Engineer: The target is a GIY-YIG nuclease family protein, and the binder is a nanobody. Residues are numbered sequentially along each chain.
Target sequence: MTIAIGRWQFEGPYSHTSNLDNRSGVYAILDGRVDGMYWMIDIGESATVRARIENHDRANCWVRNQQGTLAVAVLYTPRFQQAGRRTIEQEIRSMYPLACGIR
Starting nanobody: QVQLVESGGGLVQAGGSLRLSCAASGSGVSNAPLGWYRQAPGKQRDFLAVIDHEGSTDYADSVKGRFTISRDNAKNTAYLQMNSLKVEDTAVYYCAAFLLRGEFKIYWGQGTQVTVSS

Backbone model:
Amino acid sequence: MTIAIGRWQFEGPYSHTSNLDNRSGVYAILDGRVDGMYWMIDIGESATVRARIENHDRANCWVRNQQGTLAVAVLYTPRFQQAGRRTIEQEIRSMYPLACGIR
Amino acid sequence: QVQLVESGGGLVQAGGSLRLSCAASGSGVSNAPLGWYRQAPGKQRDFLAVIDHEGSTDYADSVKGRFTISRDNAKNTAYLQMNSLKVEDTAVYYCAAFLLRGEFKIYWGQGTQVTVSS
């Protein structure tokens, strides 16, 4: 299952972190709301996406801003270093009004 | 399975204080953020405060400076210290646990009534 975020096809949305590989990627934190739409709360990048999400320092922000059910979508980037992942992250941040993770 | 049991509610005069407790138990709760919400009759459930397992906190603007959330990780218990209570604070107060490892899931307590009289 995939979801379009900007010009990329992210894997997910997932409601369970066991669906995530602990690999290099860009991740989106989504809120599945009663209108049947996903709303983006946060976007980030990590060399180890699953560990990052499970131990994220912005979890309080996600919780405060969710109105429905949290989910995660991921774009794995096996050939990217942090700079490449940050470029994708910043492009997506420029497209969406995000409540969390000011950068 | 997570269980949350709130206590400490009751009747208090305006200007008074109460301390609510939320005893949490179950798999995964020790690493989960714990939060307090309230719901007055006929209104939506409102966020008040959240604390993660490392002690970082966030508050709704409406209670900032009057309410303090804290956490005792040894007891898996969150507390809400409520000072300078107003009649408008009358509500059922709910504890919540937010599991973010494994299934993303919110567990709610059954609630405790706080009534502030003038």
The structures and the binding outcomes discussed here are all computed, not measured, so experiments could disagree with them.

Engineer: Trial 1 combines Y59R in CDR2 with R101L in CDR3. What do the old residues do?

Analyst: Y59 hydrogen-bonds through its backbone to the target's R64. R101 uses its side chain: it packs against the target's E54, hydrogen-bonds to that residue's backbone, and also bonds to N55. With both mutations, predicted affinity falls sharply. The model can't place either new residue reliably, so there are no new contacts to interpret. One plausible factor is charge: L101 can't offer the acidic E54 the positive partner that R101 did. The two mutations aren't separated, so neither can be blamed alone, and the starting design stays the best design so far.

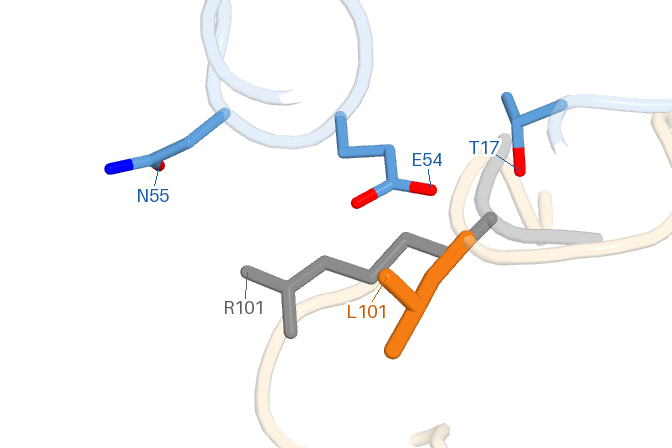
Close-up of R101L, with the old side chain in gray, the new one in orange and the target's T17, E54 and N55 in blue. Dashes in these pictures mark polar contacts in a single prediction; only those that persist from model to model count as bonds in the text.

Engineer: Trial 2 is G102Q, also in CDR3. G102 has no side chain, so what does it contribute?

Analyst: Its backbone hydrogen-bonds to the target's T17, partly backbone to backbone. The predicted effect of the mutation is strongly negative. Q102 has no dependable placement in the model, so the fate of those bonds is unknown. Size is a possible reason: glutamine puts a long side chain where there was none, right beside the target. G102 stays.

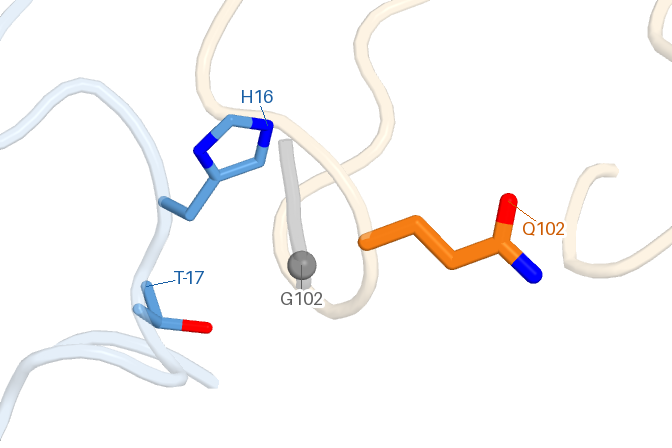
Close-up of G102Q beside the target's H16 and T17.

Engineer: Trial 3 pairs L100N with F104M, both in CDR3. L100 packs on the target's A59. And F104?

Analyst: F104 pairs backbone to backbone with the target's S15, while its ring lies against S15, T17, L70, A71 and V72. The double mutant is predicted to bind much worse. M104 keeps the S15 pairing and most of the packing, but loses L70 and touches H16 instead. N100 gives up A59 and hydrogen-bonds through its side chain to the backbone of I53. Nearby, R101 now forms a salt bridge with E54 but loses its hydrogen bonds to N55 and to E54's backbone. Losing nonpolar surface at both positions may be the cost, though the trial can't divide it between them. Neither mutation is kept.

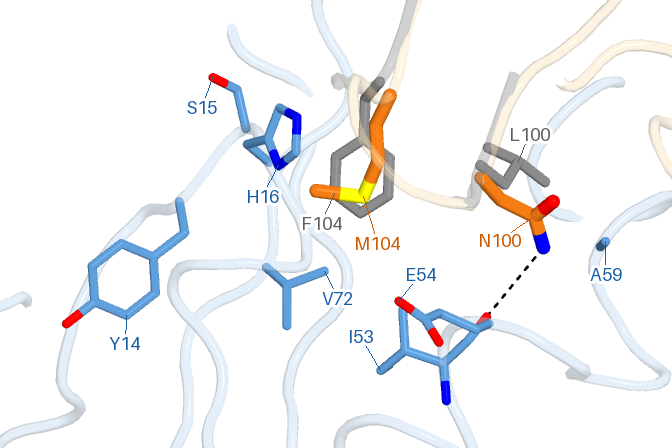
Close-up of F104M and L100N with the target's Y14, S15, H16, I53, E54, A59 and V72.

Engineer: Trial 4 changes position 100 alone: L100M. The old leucine packs on the target's A59. What does methionine do?

Analyst: Predicted binding is improved. M100 still packs on A59 and now reaches the target's W62 as well. The likely reason is that a longer, flexible, nonpolar side chain covers more nonpolar surface. L100M is carried forward, so the best design so far now has M100.

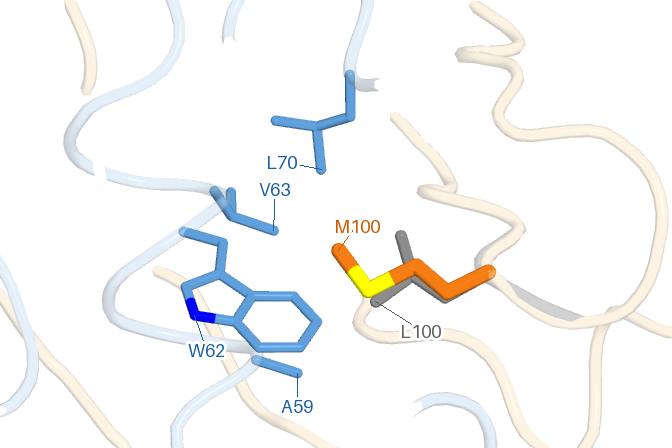
Close-up of L100M near the target's A59, W62, V63 and L70.

Engineer: Trial 5 is F104T, on the M100 design. F104 still has its backbone pairing with S15 and its packing on S15, T17, L70, A71 and V72. Does a small residue serve there?

Analyst: Not according to the model: predicted affinity drops by a large margin. T104 has no trustworthy pose, so its contacts can't be described. Threonine is smaller and more polar than phenylalanine, and probably covers the nonpolar part of this site poorly. F104 stays.

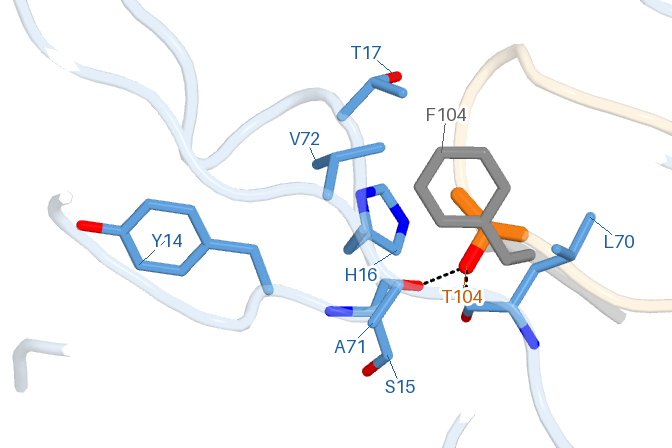
Close-up of F104T with the target's Y14, S15, H16, T17, L70, A71 and V72.

Engineer: Trial 6 is M100T. The methionine packs on the target's A59 and W62. What happens with threonine?

Analyst: This variant is predicted to bind worse. T100 touches W62 but no longer A59. There are changes around it too: P33 loses V63, F98 loses Q66, and R101 loses its hydrogen bond to E54's backbone, while I106 gains packing on Q66. The shorter side chain probably covers less of the target. M100 is retained.

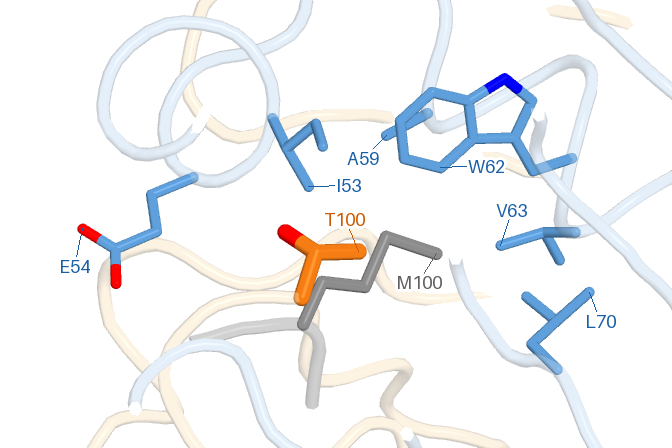
Close-up of M100T with the target's I53, E54, A59, W62, V63 and L70.

Engineer: Trial 7 is F104Y, which keeps the ring and adds a hydroxyl. The old contacts are the same as in trial 5.

Analyst: The predicted effect is negative, and large. Y104 nevertheless keeps every listed contact: the backbone pairing with S15 and the packing on S15, T17, L70, A71 and V72. The contacts therefore don't explain the result. A polar hydroxyl buried among largely nonpolar neighbors could carry a cost, but that is only an inference. F104 stays.

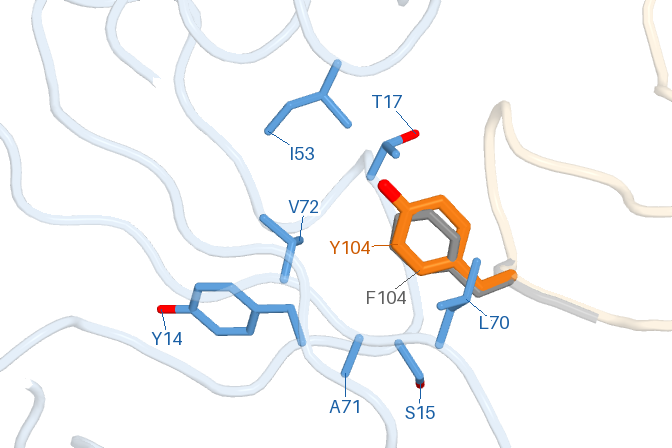
Close-up of F104Y with the target's Y14, S15, T17, I53, L70, A71 and V72.

Engineer: Trial 8 joins E103A to F104W. E103 hydrogen-bonds through its backbone to the target's H16 and packs on it; F104 is as before. Can a larger ring work?

Analyst: Together, the mutations reduce predicted binding. A103 preserves both of the old contacts with H16. W104 keeps the S15 pairing and spreads onto I53 and W62, but leaves V72, and M100 loses its packing on A59. Tryptophan's bulk may be disturbing its neighbors, although the pair isn't separated. Both old residues remain.

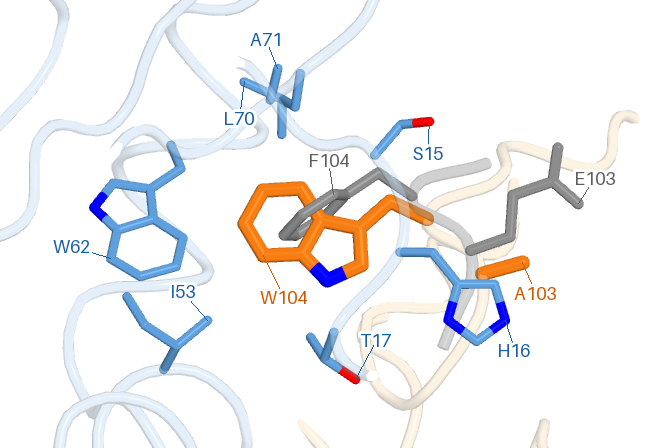
Close-up of F104W and E103A with the target's S15, H16, T17, I53, W62, L70 and A71.

Engineer: Trial 9 moves to CDR2 with V50I and Y59S. V50 packs on the target's N60 and V63, and Y59 makes its backbone hydrogen bond to R64.

Analyst: Much weaker binding is predicted for this pair. Neither I50 nor S59 is placed with confidence, so the contacts give no explanation. Serine is far smaller than tyrosine and isoleucine slightly larger than valine; either change could matter, and this trial can't say which. V50 and Y59 stay.

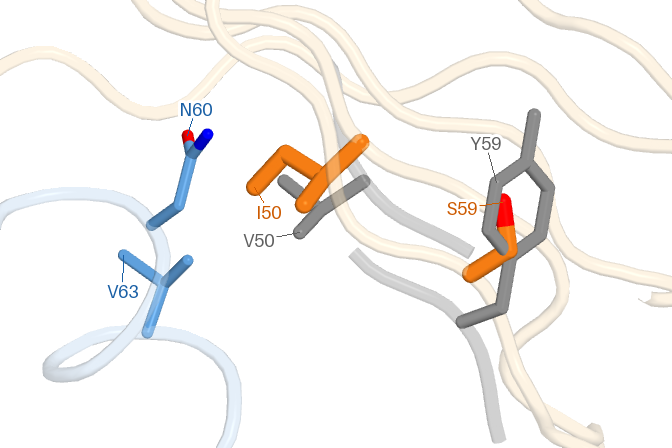
Close-up of V50I and Y59S with the target's N60 and V63.

Engineer: Trial 10 is I51L, next door in CDR2. I51 makes only marginal contact with the target's N60. Should this matter at all?

Analyst: In the predictions it matters a lot: the mutant is expected to bind far worse. L51 has the same marginal contact with N60, and Y37 even gains a side-chain hydrogen bond to the backbone of V63. Nothing at the interface accounts for the loss. The two residues differ in shape, so the change may act inside the nanobody, but the contacts can't confirm it. I51 is kept.

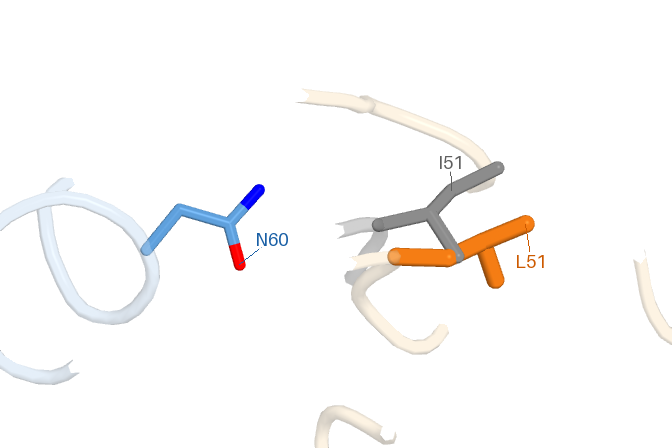
Close-up of I51L near the target's N60.

Engineer: Trial 11 returns to position 100 with M100I. Methionine covers A59 and W62; isoleucine is also nonpolar. Is that enough?

Analyst: It isn't, by this prediction, and affinity falls steeply. I100 loses both A59 and W62 and packs on E54 instead. F98 also loses Q66, which I106 picks up. A nonpolar side chain against an acidic residue is a poor exchange for nonpolar contacts, which may be why. M100 remains.

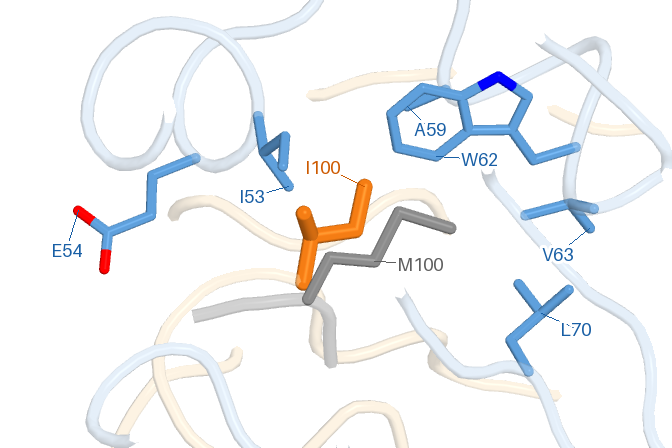
Close-up of M100I with the target's I53, E54, A59, W62, V63 and L70.

Engineer: Trial 12 is F98Y in CDR3. F98 packs on the target's V63 and Q66. What does the extra hydroxyl do?

Analyst: Predicted binding is strongly reduced. Y98 holds V63 but loses Q66. M100 trades A59 for L70, F104 gains I53, P33 loses V63, and R101 loses its hydrogen bond to E54's backbone. The added polar group probably fits badly beside V63. F98 stays.

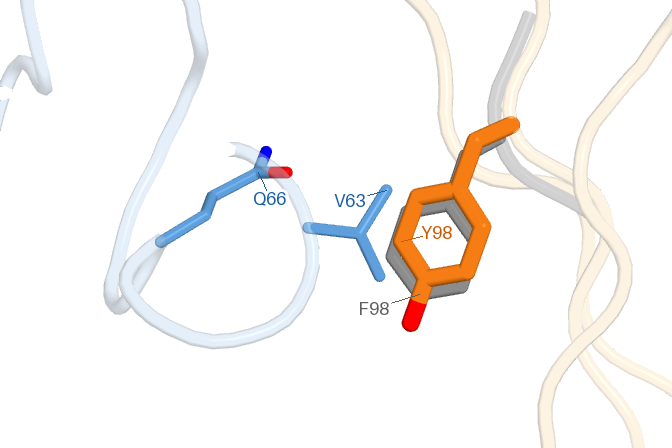
Close-up of F98Y with the target's V63 and Q66.

Engineer: Trial 13 combines F98L with M100T. F98 touches V63 and Q66, and M100 touches A59 and W62. We have already seen M100T alone.

Analyst: Here the pair is predicted to bind better. L98 packs on W62, V63 and L70. T100 now sits against E54, with a side-chain hydrogen bond to that residue's backbone and a backbone hydrogen bond to T17. Y37 gains packing on V63 and a side-chain hydrogen bond to its backbone; F104 gains I29 but no longer packs on S15; P33 loses V63. Since M100T alone was unfavorable, threonine's value appears to depend on its partner. One reading is that the smaller L98 lets the loop settle differently, though F98L was never tried alone. Both mutations are carried forward.

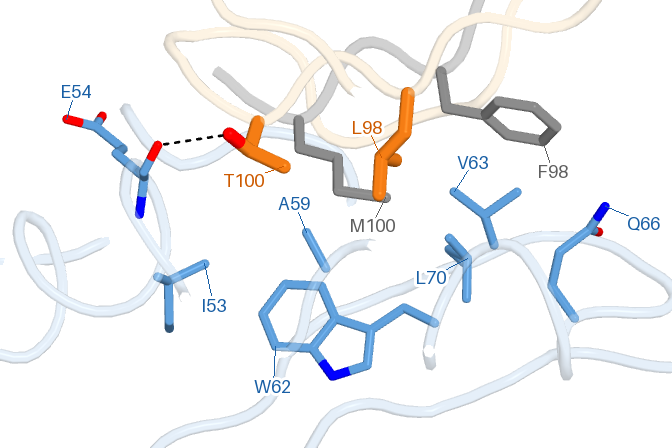
Close-up of M100T and F98L with the target's I53, E54, A59, W62, V63, Q66 and L70.

Engineer: Trial 14, on the design with L98 and T100, is I106Y. I106 is in CDR3 and packs on the target's Q66 and L70.

Analyst: Predicted affinity falls heavily, even though Y106 appears to gain contacts. It keeps Q66 and L70, adds packing on V63, and hydrogen-bonds through its side chain to the backbones of W62 and V63. The contacts don't explain the drop; the larger ring may strain its surroundings. I106 stays.

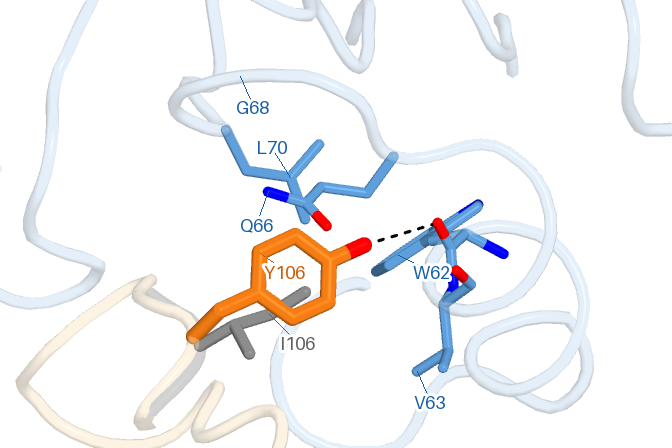
Close-up of I106Y with the target's W62, V63, Q66, G68 and L70.

Engineer: Trial 15 pairs D52S in CDR2 with F104W. D52 packs on the target's N60. In the current design, F104 pairs with S15's backbone and packs on T17, I29, I53, W62, L70 and A71.

Analyst: The combination is predicted to bind far worse. S52 hardly reaches N60. W104 keeps the S15 pairing but loses packing on T17 and I53, and T100 loses its backbone hydrogen bond to T17. Tryptophan may simply be too large here, but D52S could share the blame. Neither is adopted.

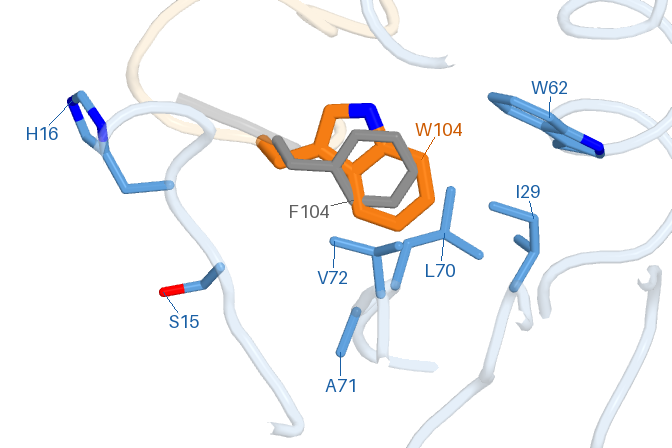
Close-up of F104W with the target's S15, H16, I29, W62, L70, A71 and V72.

Engineer: Trial 16 is F104E with I106S. Both old residues are nonpolar: F104 with the contacts just described, I106 against Q66 and L70.

Analyst: The predicted effect is negative and large. The model gives no reliable pose for E104 or S106. A charged residue and a small polar one would be expected to suit nonpolar surroundings poorly, though their shares can't be separated. F104 and I106 remain.

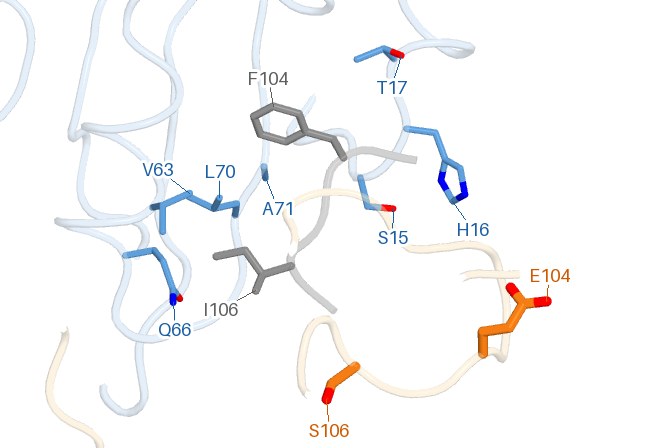
Close-up of F104E and I106S, with the variant laid onto the earlier design's pose, near the target's S15, H16, T17, V63, Q66, L70 and A71.

Engineer: Trial 17 is Y59F, a single mutation in CDR2. Y59 makes a backbone hydrogen bond to the target's R64. Does its hydroxyl matter?

Analyst: Apparently not: predicted binding is essentially unchanged. F59 makes the same backbone hydrogen bond to R64. That bond doesn't use the side chain, which likely explains why losing the hydroxyl costs nothing. With no gain to carry forward, Y59 stays.

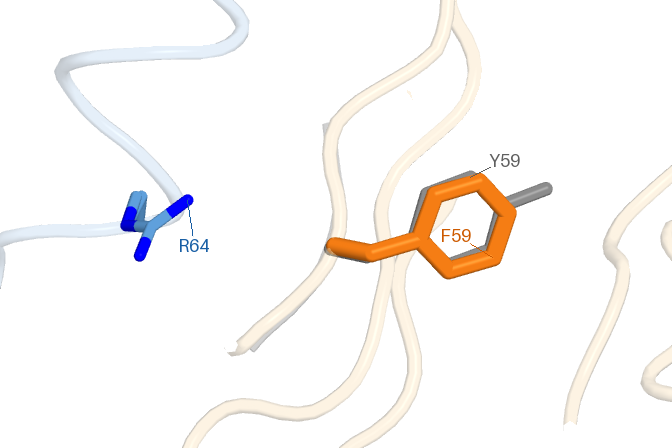
Close-up of Y59F with the target's R64.

Engineer: Trial 18 is G102D. G102's backbone bonds to T17, and glutamine has already been tried there. What does an acidic side chain do?

Analyst: This one is predicted to bind better. D102 forms a salt bridge with the target's R50. Its backbone keeps T17 and adds hydrogen bonds to S18 and E54. E103 gains a backbone bond to T17 but stops packing on H16. The opposite charge of R50 probably favors aspartate, despite some repulsion from nearby E54. G102D is carried forward.

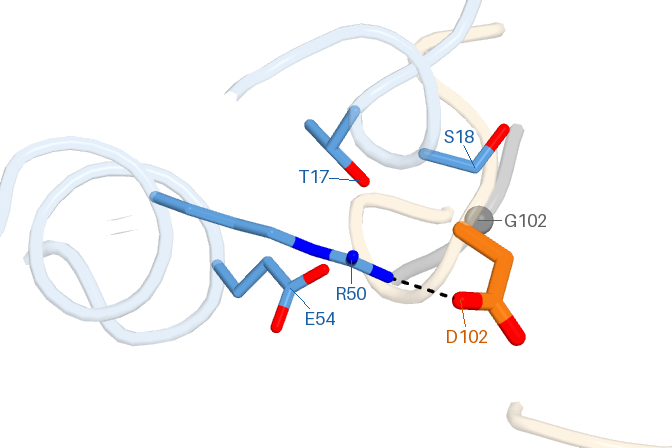
Close-up of G102D with the target's T17, S18, R50 and E54.

Engineer: Trial 19 is Y59W, on the design with D102. The old tyrosine still has its backbone bond to R64. Does a bigger ring change anything?

Analyst: Predicted affinity neither rises nor falls noticeably. W59 retains the backbone bond to R64, so the contact that matters here probably doesn't depend on which aromatic ring is present. Y59 stays.

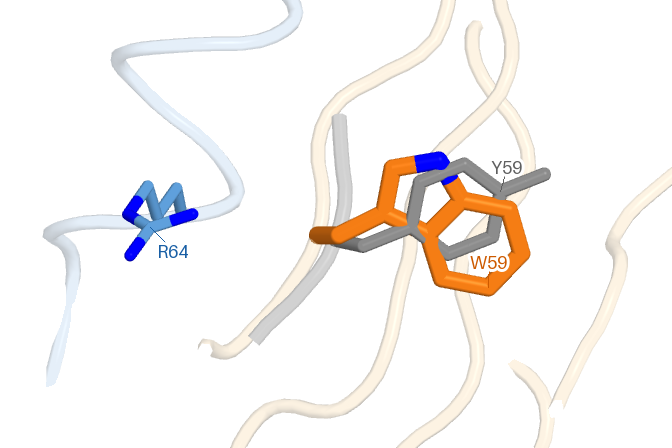
Close-up of Y59W with the target's R64.

Engineer: Which design is the overall best?

Analyst: The one from trial 18. Relative to the start it carries F98L, L100T (reached by way of methionine) and G102D, and it is predicted to bind far better than the starting design.
Final nanobody: QVQLVESGGGLVQAGGSLRLSCAASGSGVSNAPLGWYRQAPGKQRDFLAVIDHEGSTDYADSVKGRFTISRDNAKNTAYLQMNSLKVEDTAVYYCAALLTRDEFKIYWGQGTQVTVSS

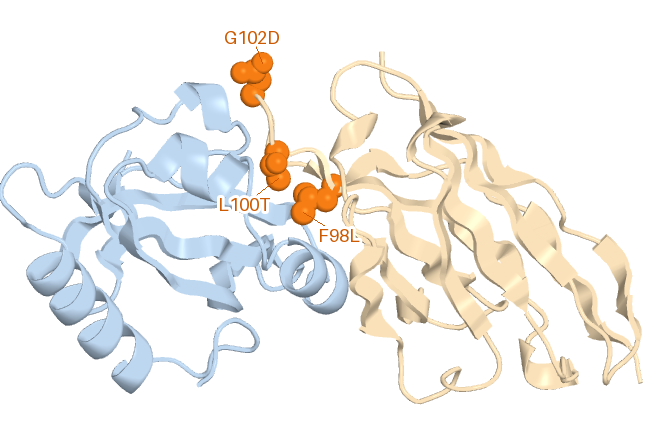
The whole final complex, with the target in pale blue, the binder in pale orange, and the side chains that differ from the start as orange spheres.

Engineer: What, then, does this target want from a binder?

Analyst: The predictions favor a nonpolar core from CDR3, with polar and charged contacts around it. F104 is the clearest anchor, lying over T17, I29, I53, W62, L70, A71 and V72. Y and T were each much worse there as single mutations; M, W and E also failed, but always alongside another mutation. Keep phenylalanine.

Position 98 wants a nonpolar side chain against W62, V63 and L70. Leucine works together with T100, while tyrosine is unfavorable. Position 100 depends on context: methionine suits F98, threonine suits L98, and isoleucine did badly beside F98. I106 should stay nonpolar and modest in size, since tyrosine fared much worse; serine failed too, but only in a pair.

At 102, aspartate can meet R50's positive charge. Glutamine failed there, though in the earlier starting design. R101 lies against acidic E54, and its replacement by leucine was tested only with Y59R, so keeping arginine is the cautious choice.

In CDR2, D58 forms a salt bridge with R64, and S56 bonds through its backbone to N60; neither was varied. Position 59 accepts Y, F or W, while R and S appeared only in failed pairs. Keep I51, even though its contacts don't show why. V50 and D52 both touch N60, and their replacements were tested only in pairs that lost, so leave them alone unless each is tested singly.

Above all, avoid putting polar groups or extra bulk into the nonpolar core, and don't judge a mutation by its contacts alone: F104Y kept them all and I106Y gained some, yet both are predicted to bind far worse.